# Editing a nanobody against a NIPSNAP family protein

An asparagine sits on a strand of the target, a NIPSNAP family protein from Acetobacteraceae, and the starting nanobody reaches it with several residues of its long CDR3 loop. All structures and binding effects here are computed predictions, not measurements.

Target sequence: MIHELRIYHCISGRLPNLLRRFETITLDLWKKHGIRQAGFWTVAIGDSNQDLYYLLEWESLAERETKWAAFQADPEWIAKRAETEKDGAIVATISNLILQPTSFSSVKWRRPTAPALGLPPSSPGQRKAGRRAAESVVGWAAKPSGTRPARRSPP

Starting nanobody: QVQLVESGGGLVQPGGSLRLSCAASGSDLRLVASGWYRQAPGKQRELVAHIFSNGNTEYADSVKGRFTISRDNAKNTVYLQMNSLKPEDTAVYYCNEVRQPYSGRYSDEDGFYSSWGQGTQVTVSS

The predicted pose of the binder on its target:
Amino acid sequence: MIHELRIYHCISGRLPNLLRRFETITLDLWKKHGIRQAGFWTVAIGDSNQDLYYLLEWESLAERETKWAAFQADPEWIAKRAETEKDGAIVATISNLILQPTSFSSVKWRRPTAPALGLPPSSPGQRKAGRRAAESVVGWAAKPSGTRPARRSPP
Amino acid sequence: QVQLVESGGGLVQPGGSLRLSCAASGSDLRLVASGWYRQAPGKQRELVAHIFSNGNTEYADSVKGRFTISRDNAKNTVYLQMNSLKPEDTAVYYCNEVRQPYSGRYSDEDGFYSSWGQGTQVTVSS
Repeated sequence: MIHELRIYHCISGRLPNLLRRFETITLDLWKKHGIRQAGFWTVAIGDSNQDLYYLLEWESLAERETKWAAFQADPEWIAKRAETEKDGAIVATISNLILQPTSFSSVKWRRPTAPALGLPPSSPGQRKAGRRAAESVVGWAAKPSGTRPARRSPP
Repeated sequence: QVQLVESGGGLVQPGGSLRLSCAASGSDLRLVASGWYRQAPGKQRELVAHIFSNGNTEYADSVKGRFTISRDNAKNTVYLQMNSLKPEDTAVYYCNEVRQPYSGRYSDEDGFYSSWGQGTQVTVSS
């Protein structure tokens, strides 16, 4: 059981656009794909007031790989995201960490509850086509010197 | 360039044991999450086990108590000890590594990179 902390470093002035996109588009699409969030924060005091911090919950890295890829490939997401960025990009760069709660943490991963009885039978460990390097288009190290473009900002 | 080479697969009878090895080059096992996945014919690839950079492990429910993931940092090698093998464990087993870019900031949506081995066949047949 893991958390993922994600930090969106917005282009200056575009954080309100990102917040609106989350509220009106992204959270609904995450529900569609079974992506569970555990909180969102803006920076009240820190290095940048243009950042959004948010925490995701995953049962495993395999769940993350499958569901995140399905969300990013969703034609509905692609179209709606493009509309929100018709006047320019919103997110400049991203940072993230995979985290595991300590035994003394008051913030712990919880297993999904009902409708867990209707949990999709393919959620855990199901993979489309067991191709190697399906993530070759993801991340910087798999595409040294800008080979694998992040076509756009994530949600 | 990260390269992952699996070995140790083969044919074994039910109840038998195998030890898979994954030799890594181009990465430091102390800085990455390493794992084993498997894919049976006609099925999707599924997680078997992970070992995270901090040494914590996770297992699929179907293999808990039978399989053990471990690593040897000096050899830069990850192992999967498979005991009490069943016919349903028959699959191609793939080694996987997940890492972050050196800079910690990036412009694409994922921020993590996966590397995969070519796979090793495990067949459990009576």

Numbering runs sequentially along each chain, not by an antibody scheme. Residues belong to the binder unless identified as the target's. Each trial edits the parent sequence, the best design so far, and is compared with it.

## Trial 1: N56D/R99Y

Problem: Does N56D/R99Y sacrifice predicted binding strength?

Solution: Yes, predicted strength is sacrificed. In the parent, CDR2's N56 hydrogen-bonds to target Q100, while CDR3's R99 has no steady contact. Aspartate lacks asparagine's side-chain hydrogen-bond donor, which may matter, but the variant cannot be placed reliably and either edit could be responsible.

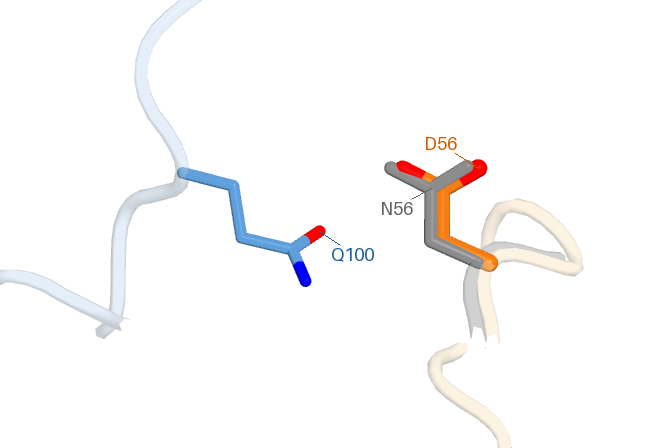
N56D on the earlier design's pose near target Q100, with old side chains gray, new ones orange and target residues blue throughout the close-ups. In every panel, a dashed line is a polar contact in that particular model; the description keeps to bonds found in a majority of the models.

## Trial 2: F112Y/S114D

Problem: Would you keep the F112Y/S114D variant or drop it?

Solution: Drop it; modelled binding suffers. In CDR3, F112 lies against target R64, N96, L97 and I98, and S114 hydrogen-bonds to target E65. The variant's position is uncertain. An added hydroxyl may suit the partly greasy patch poorly, and aspartate could repel the glutamate.

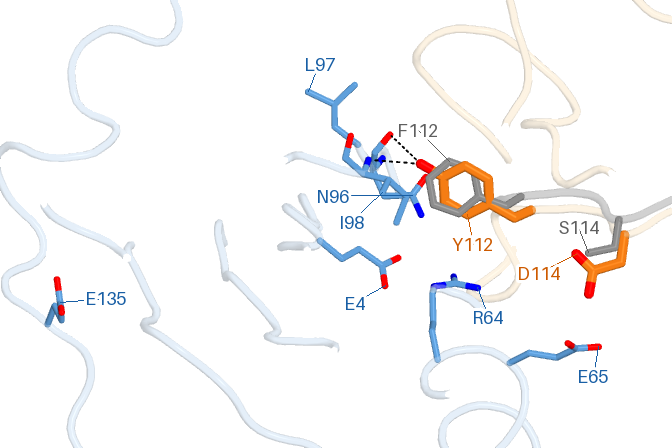
F112Y/S114D with target R64, E65, N96, L97 and I98.

## Trial 3: S107T/F112L

Problem: I only have budget for variants predicted to improve binding. Does S107T/F112L qualify?

Solution: It qualifies; predicted binding goes up. S107 only grazes target A92, whereas T107 rests against target R148. L112 retains the contacts with target R64 and I98 but gives up N96 and L97, suggesting that a smaller hydrophobic side chain suffices. The binder shifts, and N56 settles against target Q100. Neither edit can take sole credit, and both enter the parent sequence.

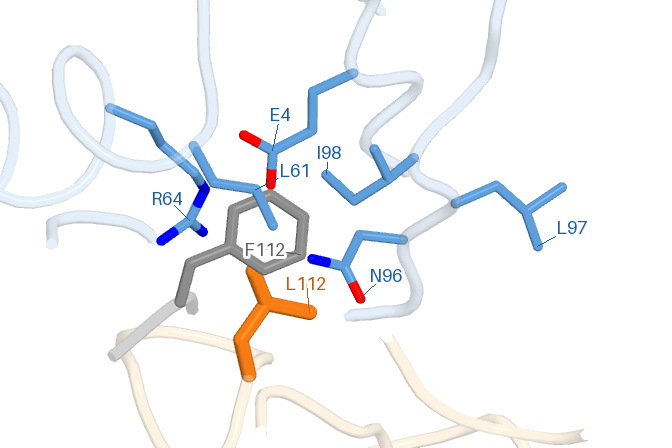
F112L with target R64, N96, L97 and I98.

## Trial 4: H50V/Y106I

Problem: In what direction, if any, would H50V/Y106I move binding?

Solution: Sharply downward, by prediction. CDR2's H50 leans on target L61. CDR3's Y106 pairs its backbone with target I94 and lies over target I94 and S95. Both edits exchange a flat ring for a branched side chain that may fit less well, but no dependable pose emerges to check this.

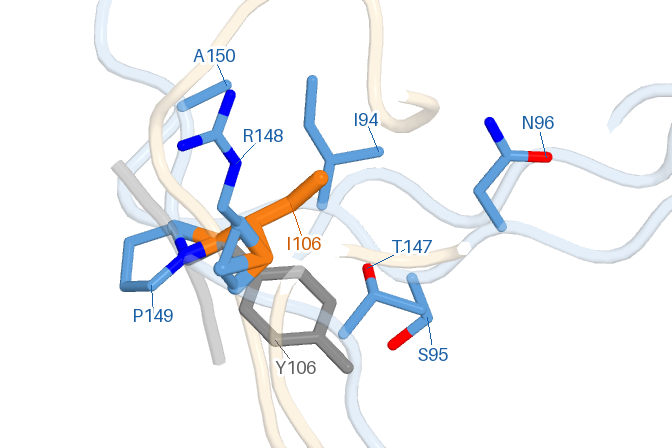
Y106I beside target I94, S95 and N96.

## Trial 5: T107S/S114I

Problem: If we swap in T107S/S114I, does the binder hold onto the target any differently?

Solution: Yes, it is expected to lose much of its hold. The parent's T107 contacts target R148, and S114 now only brushes target E65. The edits remove a methyl group and put a greasy side chain near a charge. With the variant's placement unresolved, these light contacts do not explain so large a loss.

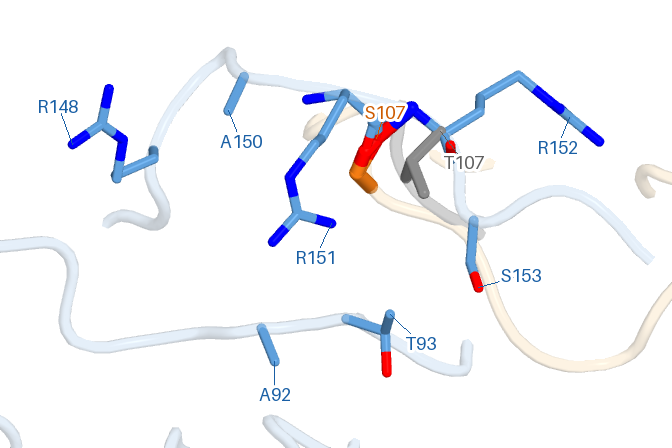
T107S near target A92, T93 and R148.

## Trial 6: Y102S

Problem: How does Y102S change predicted affinity?

Solution: It probably raises it. Neither tyrosine nor serine at this CDR3 position touches the target steadily, so direct contacts do not explain the gain. The binder shifts, perhaps because a smaller side chain lets the loop settle differently. Y102S joins the parent sequence.

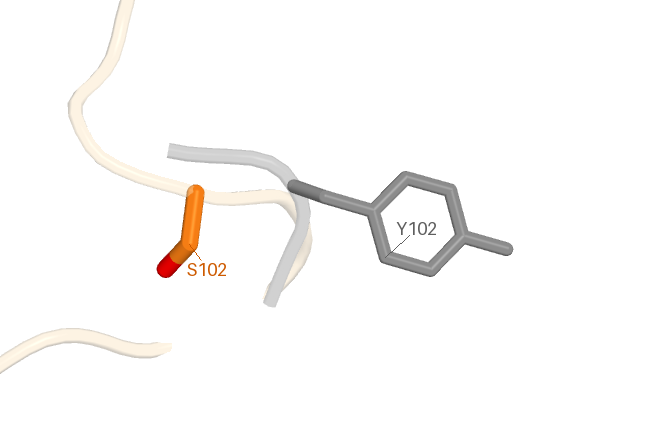
Y102S, with the old binder laid onto the new pose and no target residue close enough to draw.

## Trial 7: T107D/L112Y

Problem: Does T107D/L112Y sacrifice computed binding strength?

Solution: Yes, computed strength falls steeply. T107 now skims target A92, T93, R151 and R152, while L112 sits against target R64 and I98. The variant has no trustworthy pose. Tyrosine at 112 again accompanies a loss, hinting that its polar tip is unwelcome, though the new charge at 107 could also be responsible.

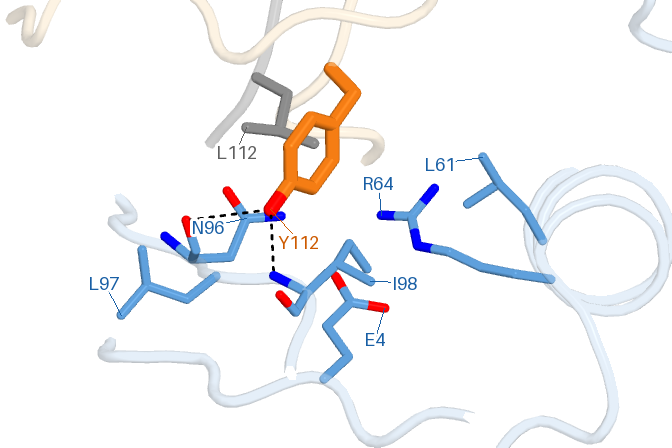
L112Y with target R64, N96 and I98.

## Trial 8: H50F/G111R

Problem: Would you keep the H50F/G111R variant or drop it?

Solution: Drop it; predicted binding suffers badly. H50 contacts target L61, and the backbone of CDR3's G111 hydrogen-bonds to target N96. Phenylalanine removes histidine's polar atoms, while arginine adds bulk and charge where there was no side chain. Crowding is plausible, but the variant's pose is too uncertain to show it.

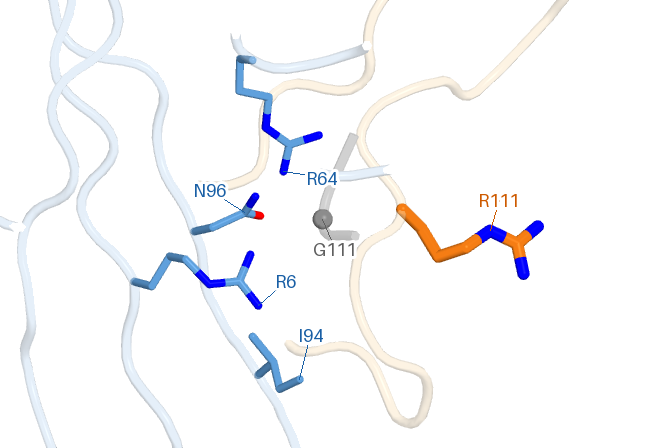
G111R among target R6, R64, I94 and N96.

## Trial 9: Q100T/T107R

Problem: My budget covers only predicted improvements. Does Q100T/T107R qualify?

Solution: It doesn't; predicted binding goes down. CDR3's Q100 hydrogen-bonds to target N96, including its backbone, whereas T100 merely rests against it, perhaps lacking the reach. R107 loses threonine's faint contacts. As the binder shifts, G104 and Y106 lose contacts with target S95, and Y106 loses its bond to the target N96 backbone.

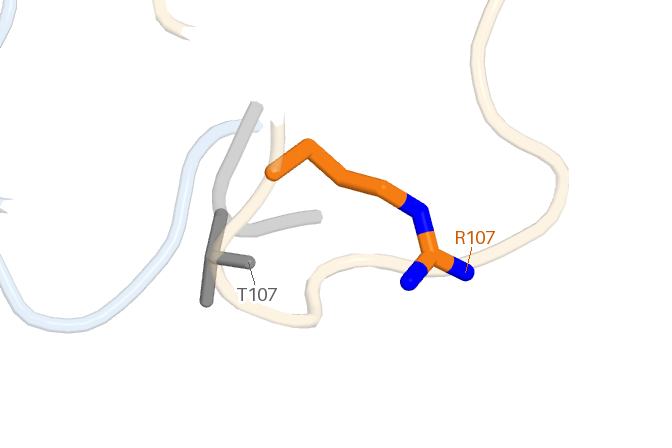
T107R, with the old binder laid onto the new pose and no target residue near enough to draw.

## Trial 10: S103N/Y113L

Problem: In what direction, if any, would S103N/Y113L move binding?

Solution: Upward, by prediction. Both positions are in CDR3. Position 103 has no steady contact before or after, and L113 just grazes target G146 where tyrosine had no lasting partner. Y106 even loses its bond to the target N96 backbone, so the contacts leave the gain unexplained. Both edits enter the parent sequence.

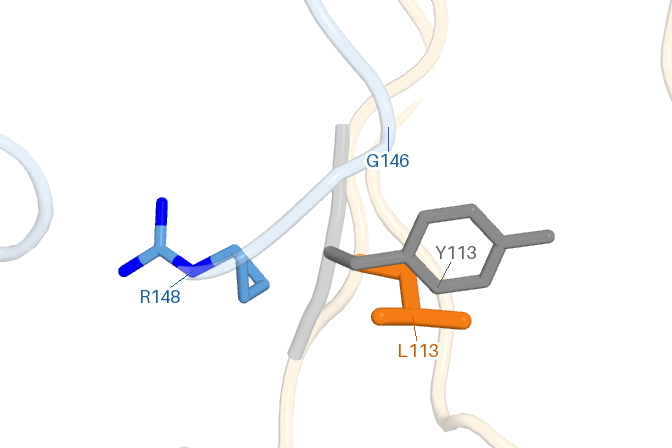
Y113L near target G146 and R148.

## Trial 11: V32P/Q100F

Problem: If we swap in V32P/Q100F, does the binder hold on any differently?

Solution: Yes, its modelled hold is far weaker. CDR1's V32 has no steady contact, but Q100 hydrogen-bonds to the target N96 backbone, which a phenylalanine side chain cannot do. Proline might also distort CDR1. The variant cannot be positioned with confidence, so both explanations remain open.

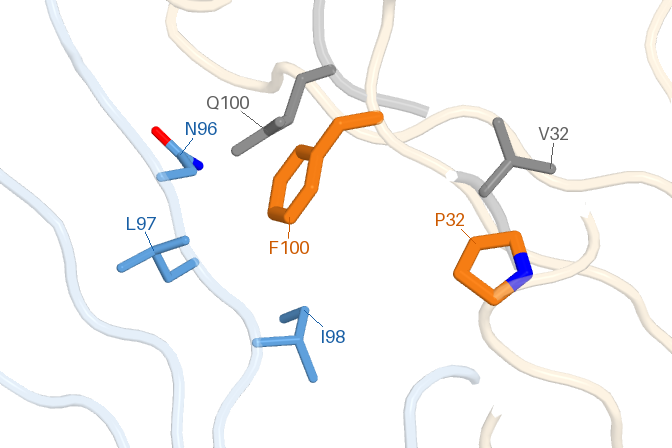
V32P/Q100F with target N96, L97 and I98.

## Trial 12: R105Y/E109T

Problem: How does R105Y/E109T change predicted affinity?

Solution: It probably lowers it greatly. In CDR3, Y105 keeps arginine's contacts with target H9 and T93 and adds S95. E109 has a salt bridge to target R81, a backbone bond to target R6 and contacts along target R152 to P154. T109 trades these for bonds to target W68 and Q72. The binder shifts, and G104, Y106 and G111 lose bonds to target S95 or N96. Removing an acid from among arginines is a plausible cause, though it is not isolated.

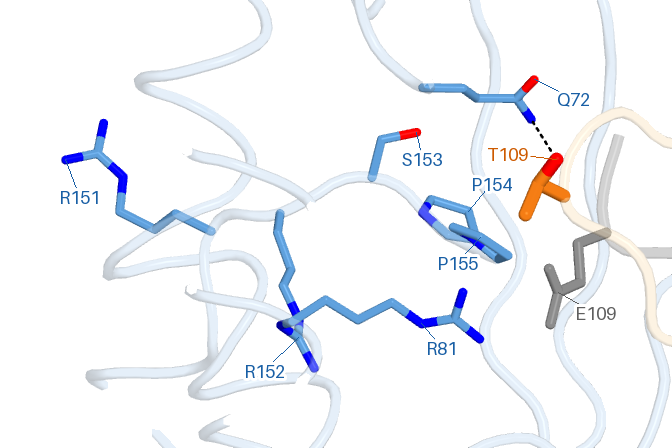
E109T with target Q72, R81, R152, S153 and P154.

## Trial 13: Y106R

Problem: Does Y106R sacrifice predicted binding strength?

Solution: Yes, a great deal of predicted strength is sacrificed. R106 preserves the backbone pairing with target I94 but loses tyrosine's close fit over target I94 and S95 and its hydrogen bond to target N96. The shifted binder gains contacts through E58, E109 and D110, while G111 loses its bond to target N96. This lone edit suggests that backbone pairing is not enough here.

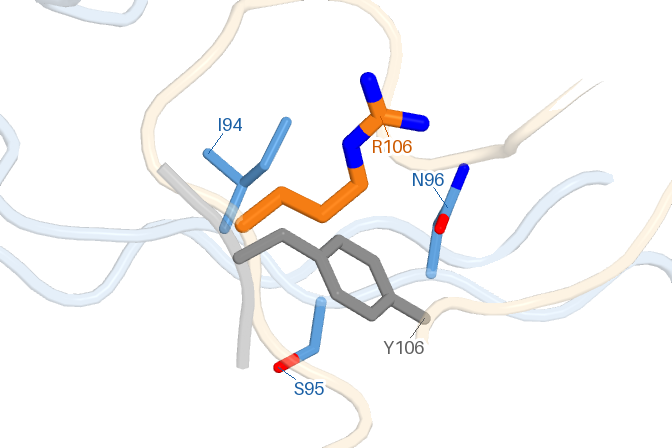
Y106R beside target I94, S95 and N96.

## Trial 14: G104D

Problem: Would you keep the G104D variant or drop it?

Solution: Drop it; computed binding suffers. The backbone bond from this CDR3 position to target S95 survives, but the binder shifts, breaking Y106's bond to target N96 and E109's salt bridge with target R81. Glycine may allow a loop shape that aspartate disfavors.

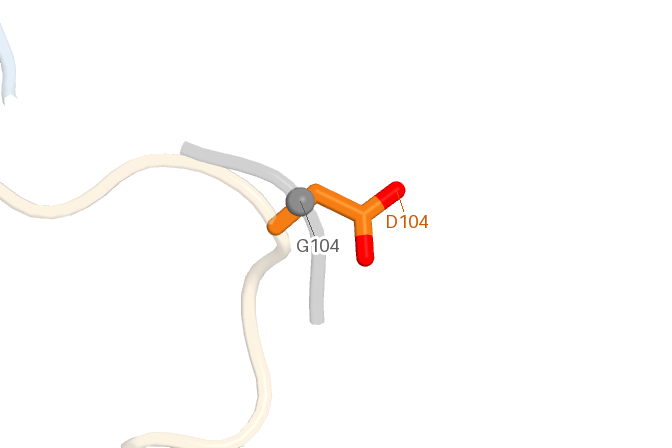
G104D, with no target residue close enough to draw.

## Trial 15: Y106T/L113R

Problem: I can only pay for variants expected to bind better. Does Y106T/L113R qualify?

Solution: It doesn't; expected binding goes down. T106 keeps only the backbone pairing with target I94, and R113 loses leucine's slight touch on target G146. In the shifted pose, E109, D110 and L112 gain contacts, while G111 loses its bond to target N96. The missing tyrosine ring may again matter.

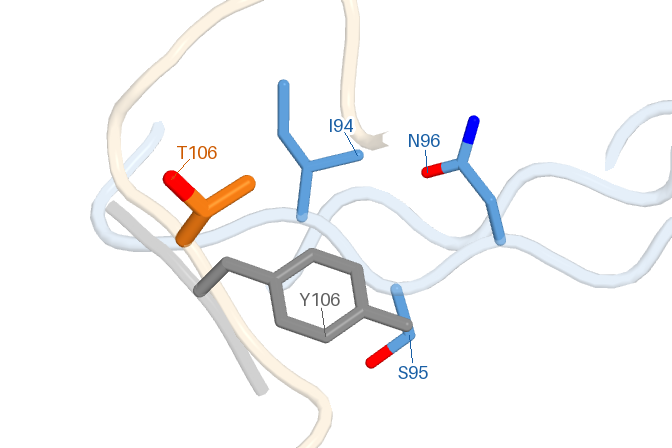
Y106T beside target I94, S95 and N96.

## Trial 16: R105Y/Y106H

Problem: In what direction, if any, would R105Y/Y106H move binding?

Solution: Far downward, by prediction. Y105 retains target H9 but loses T93. H106 still pairs with and rests on target I94, but loses S95 and N96. The binder shifts, bringing E58 against target S60 and breaking G104's bond to target S95. Together, the edits appear to loosen the grip along this strand.

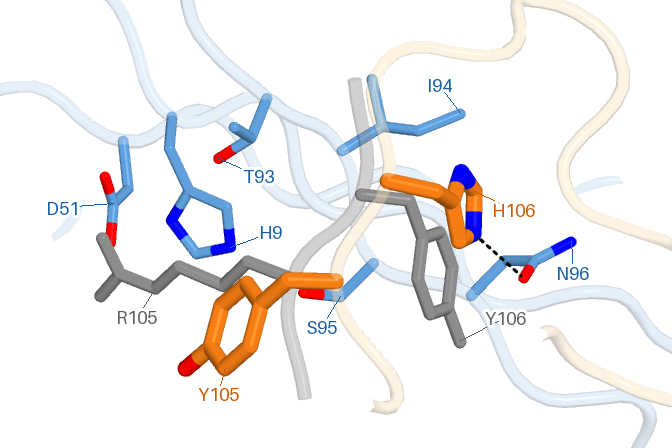
R105Y/Y106H with target H9, T93, I94, S95 and N96.

## Trial 17: F52D/Y106H

Problem: If we swap in F52D/Y106H, does the binder hold on any differently?

Solution: Yes, it is predicted to lose hold. CDR2's F52 lies against target L61, whereas D52, a poor match for leucine, only brushes target Q100. The binder shifts, and N54 and N56 lose their bonds to target Q100. H106 keeps target I94 and, this time, N96, but again misses S95. Either edit could contribute.

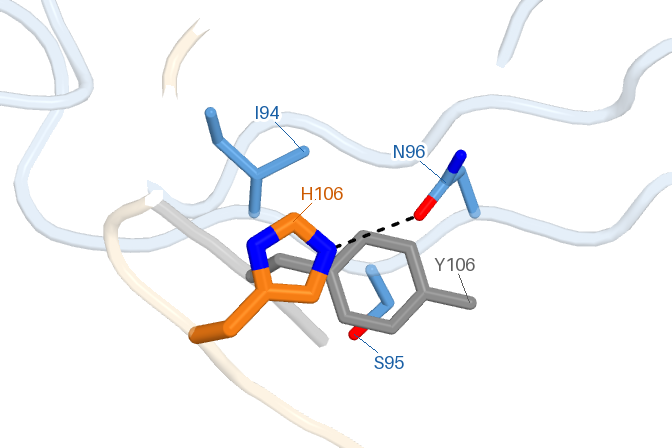
Y106H near target I94, S95 and N96, with the old binder laid onto the new pose.

## Trial 18: Q100L/T107S

Problem: How does Q100L/T107S change predicted affinity?

Solution: It probably lowers it substantially. L100 rests against target N96 but cannot make glutamine's hydrogen bond, and S107 loses the faint contacts with target A92 and T93. The shift also separates Y106 from target S95 and breaks E109's salt bridge to target R81 and D110's backbone bond to target R64. Losing glutamine's amide may unsettle the loop, though T107S could contribute.

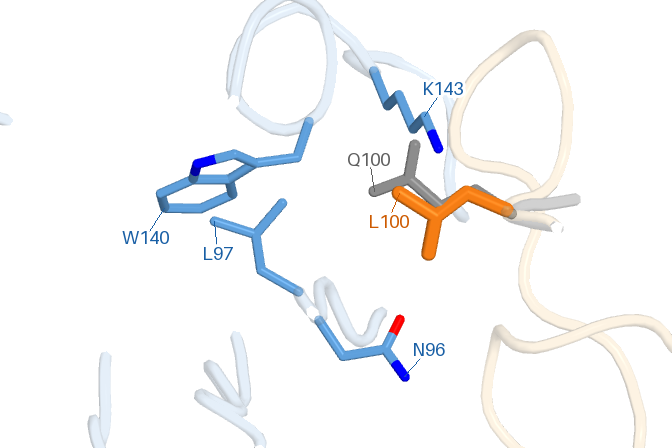
Q100L near target N96, L97, W140 and K143, with the old binder laid onto the new pose.

## What this target wants from a binder

The best design comes from trial 10 and carries Y102S/S103N/S107T/F112L/Y113L. It is predicted to bind far better than the start, with moderate confidence in the modelled interface.

Final nanobody: QVQLVESGGGLVQPGGSLRLSCAASGSDLRLVASGWYRQAPGKQRELVAHIFSNGNTEYADSVKGRFTISRDNAKNTVYLQMNSLKPEDTAVYYCNEVRQPSNGRYTDEDGLLSSWGQGTQVTVSS

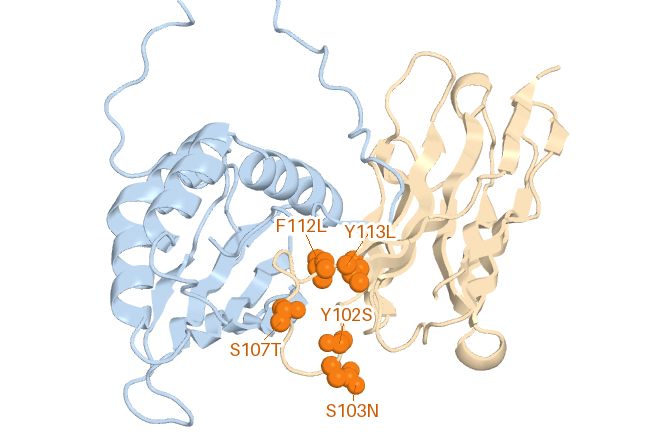
The final complex, with the target pale blue, the binder pale orange and side chains that differ from the start as orange spheres.

The predictions favor a CDR3 that follows the target strand from T93 to I98. Tyrosine at 106 has the clearest support, pairing with target I94, covering S95 and bonding to N96. Glycine is favored at 104, as is serine over tyrosine at 102, away from the target. Evidence from paired edits suggests keeping glutamine at 100 for its hydrogen bond, glycine at 111, arginine at 105 against target H9 and T93, and leucine at 112 against target R64 and I98.

The modelled interface also matches acids to arginines: E109 meets target R81, and D110, never edited, meets target R64 and R152. In CDR2, the rings of H50 and F52 cover target L61, while the amides of N54 and N56 bond to target Q100.

The predictions disfavor replacing Y106 or putting aspartate at 104. Less certainly, they argue against tyrosine at 105 or 112, losing the amide at 100 or the acid at 109, and disturbing the CDR2 contacts.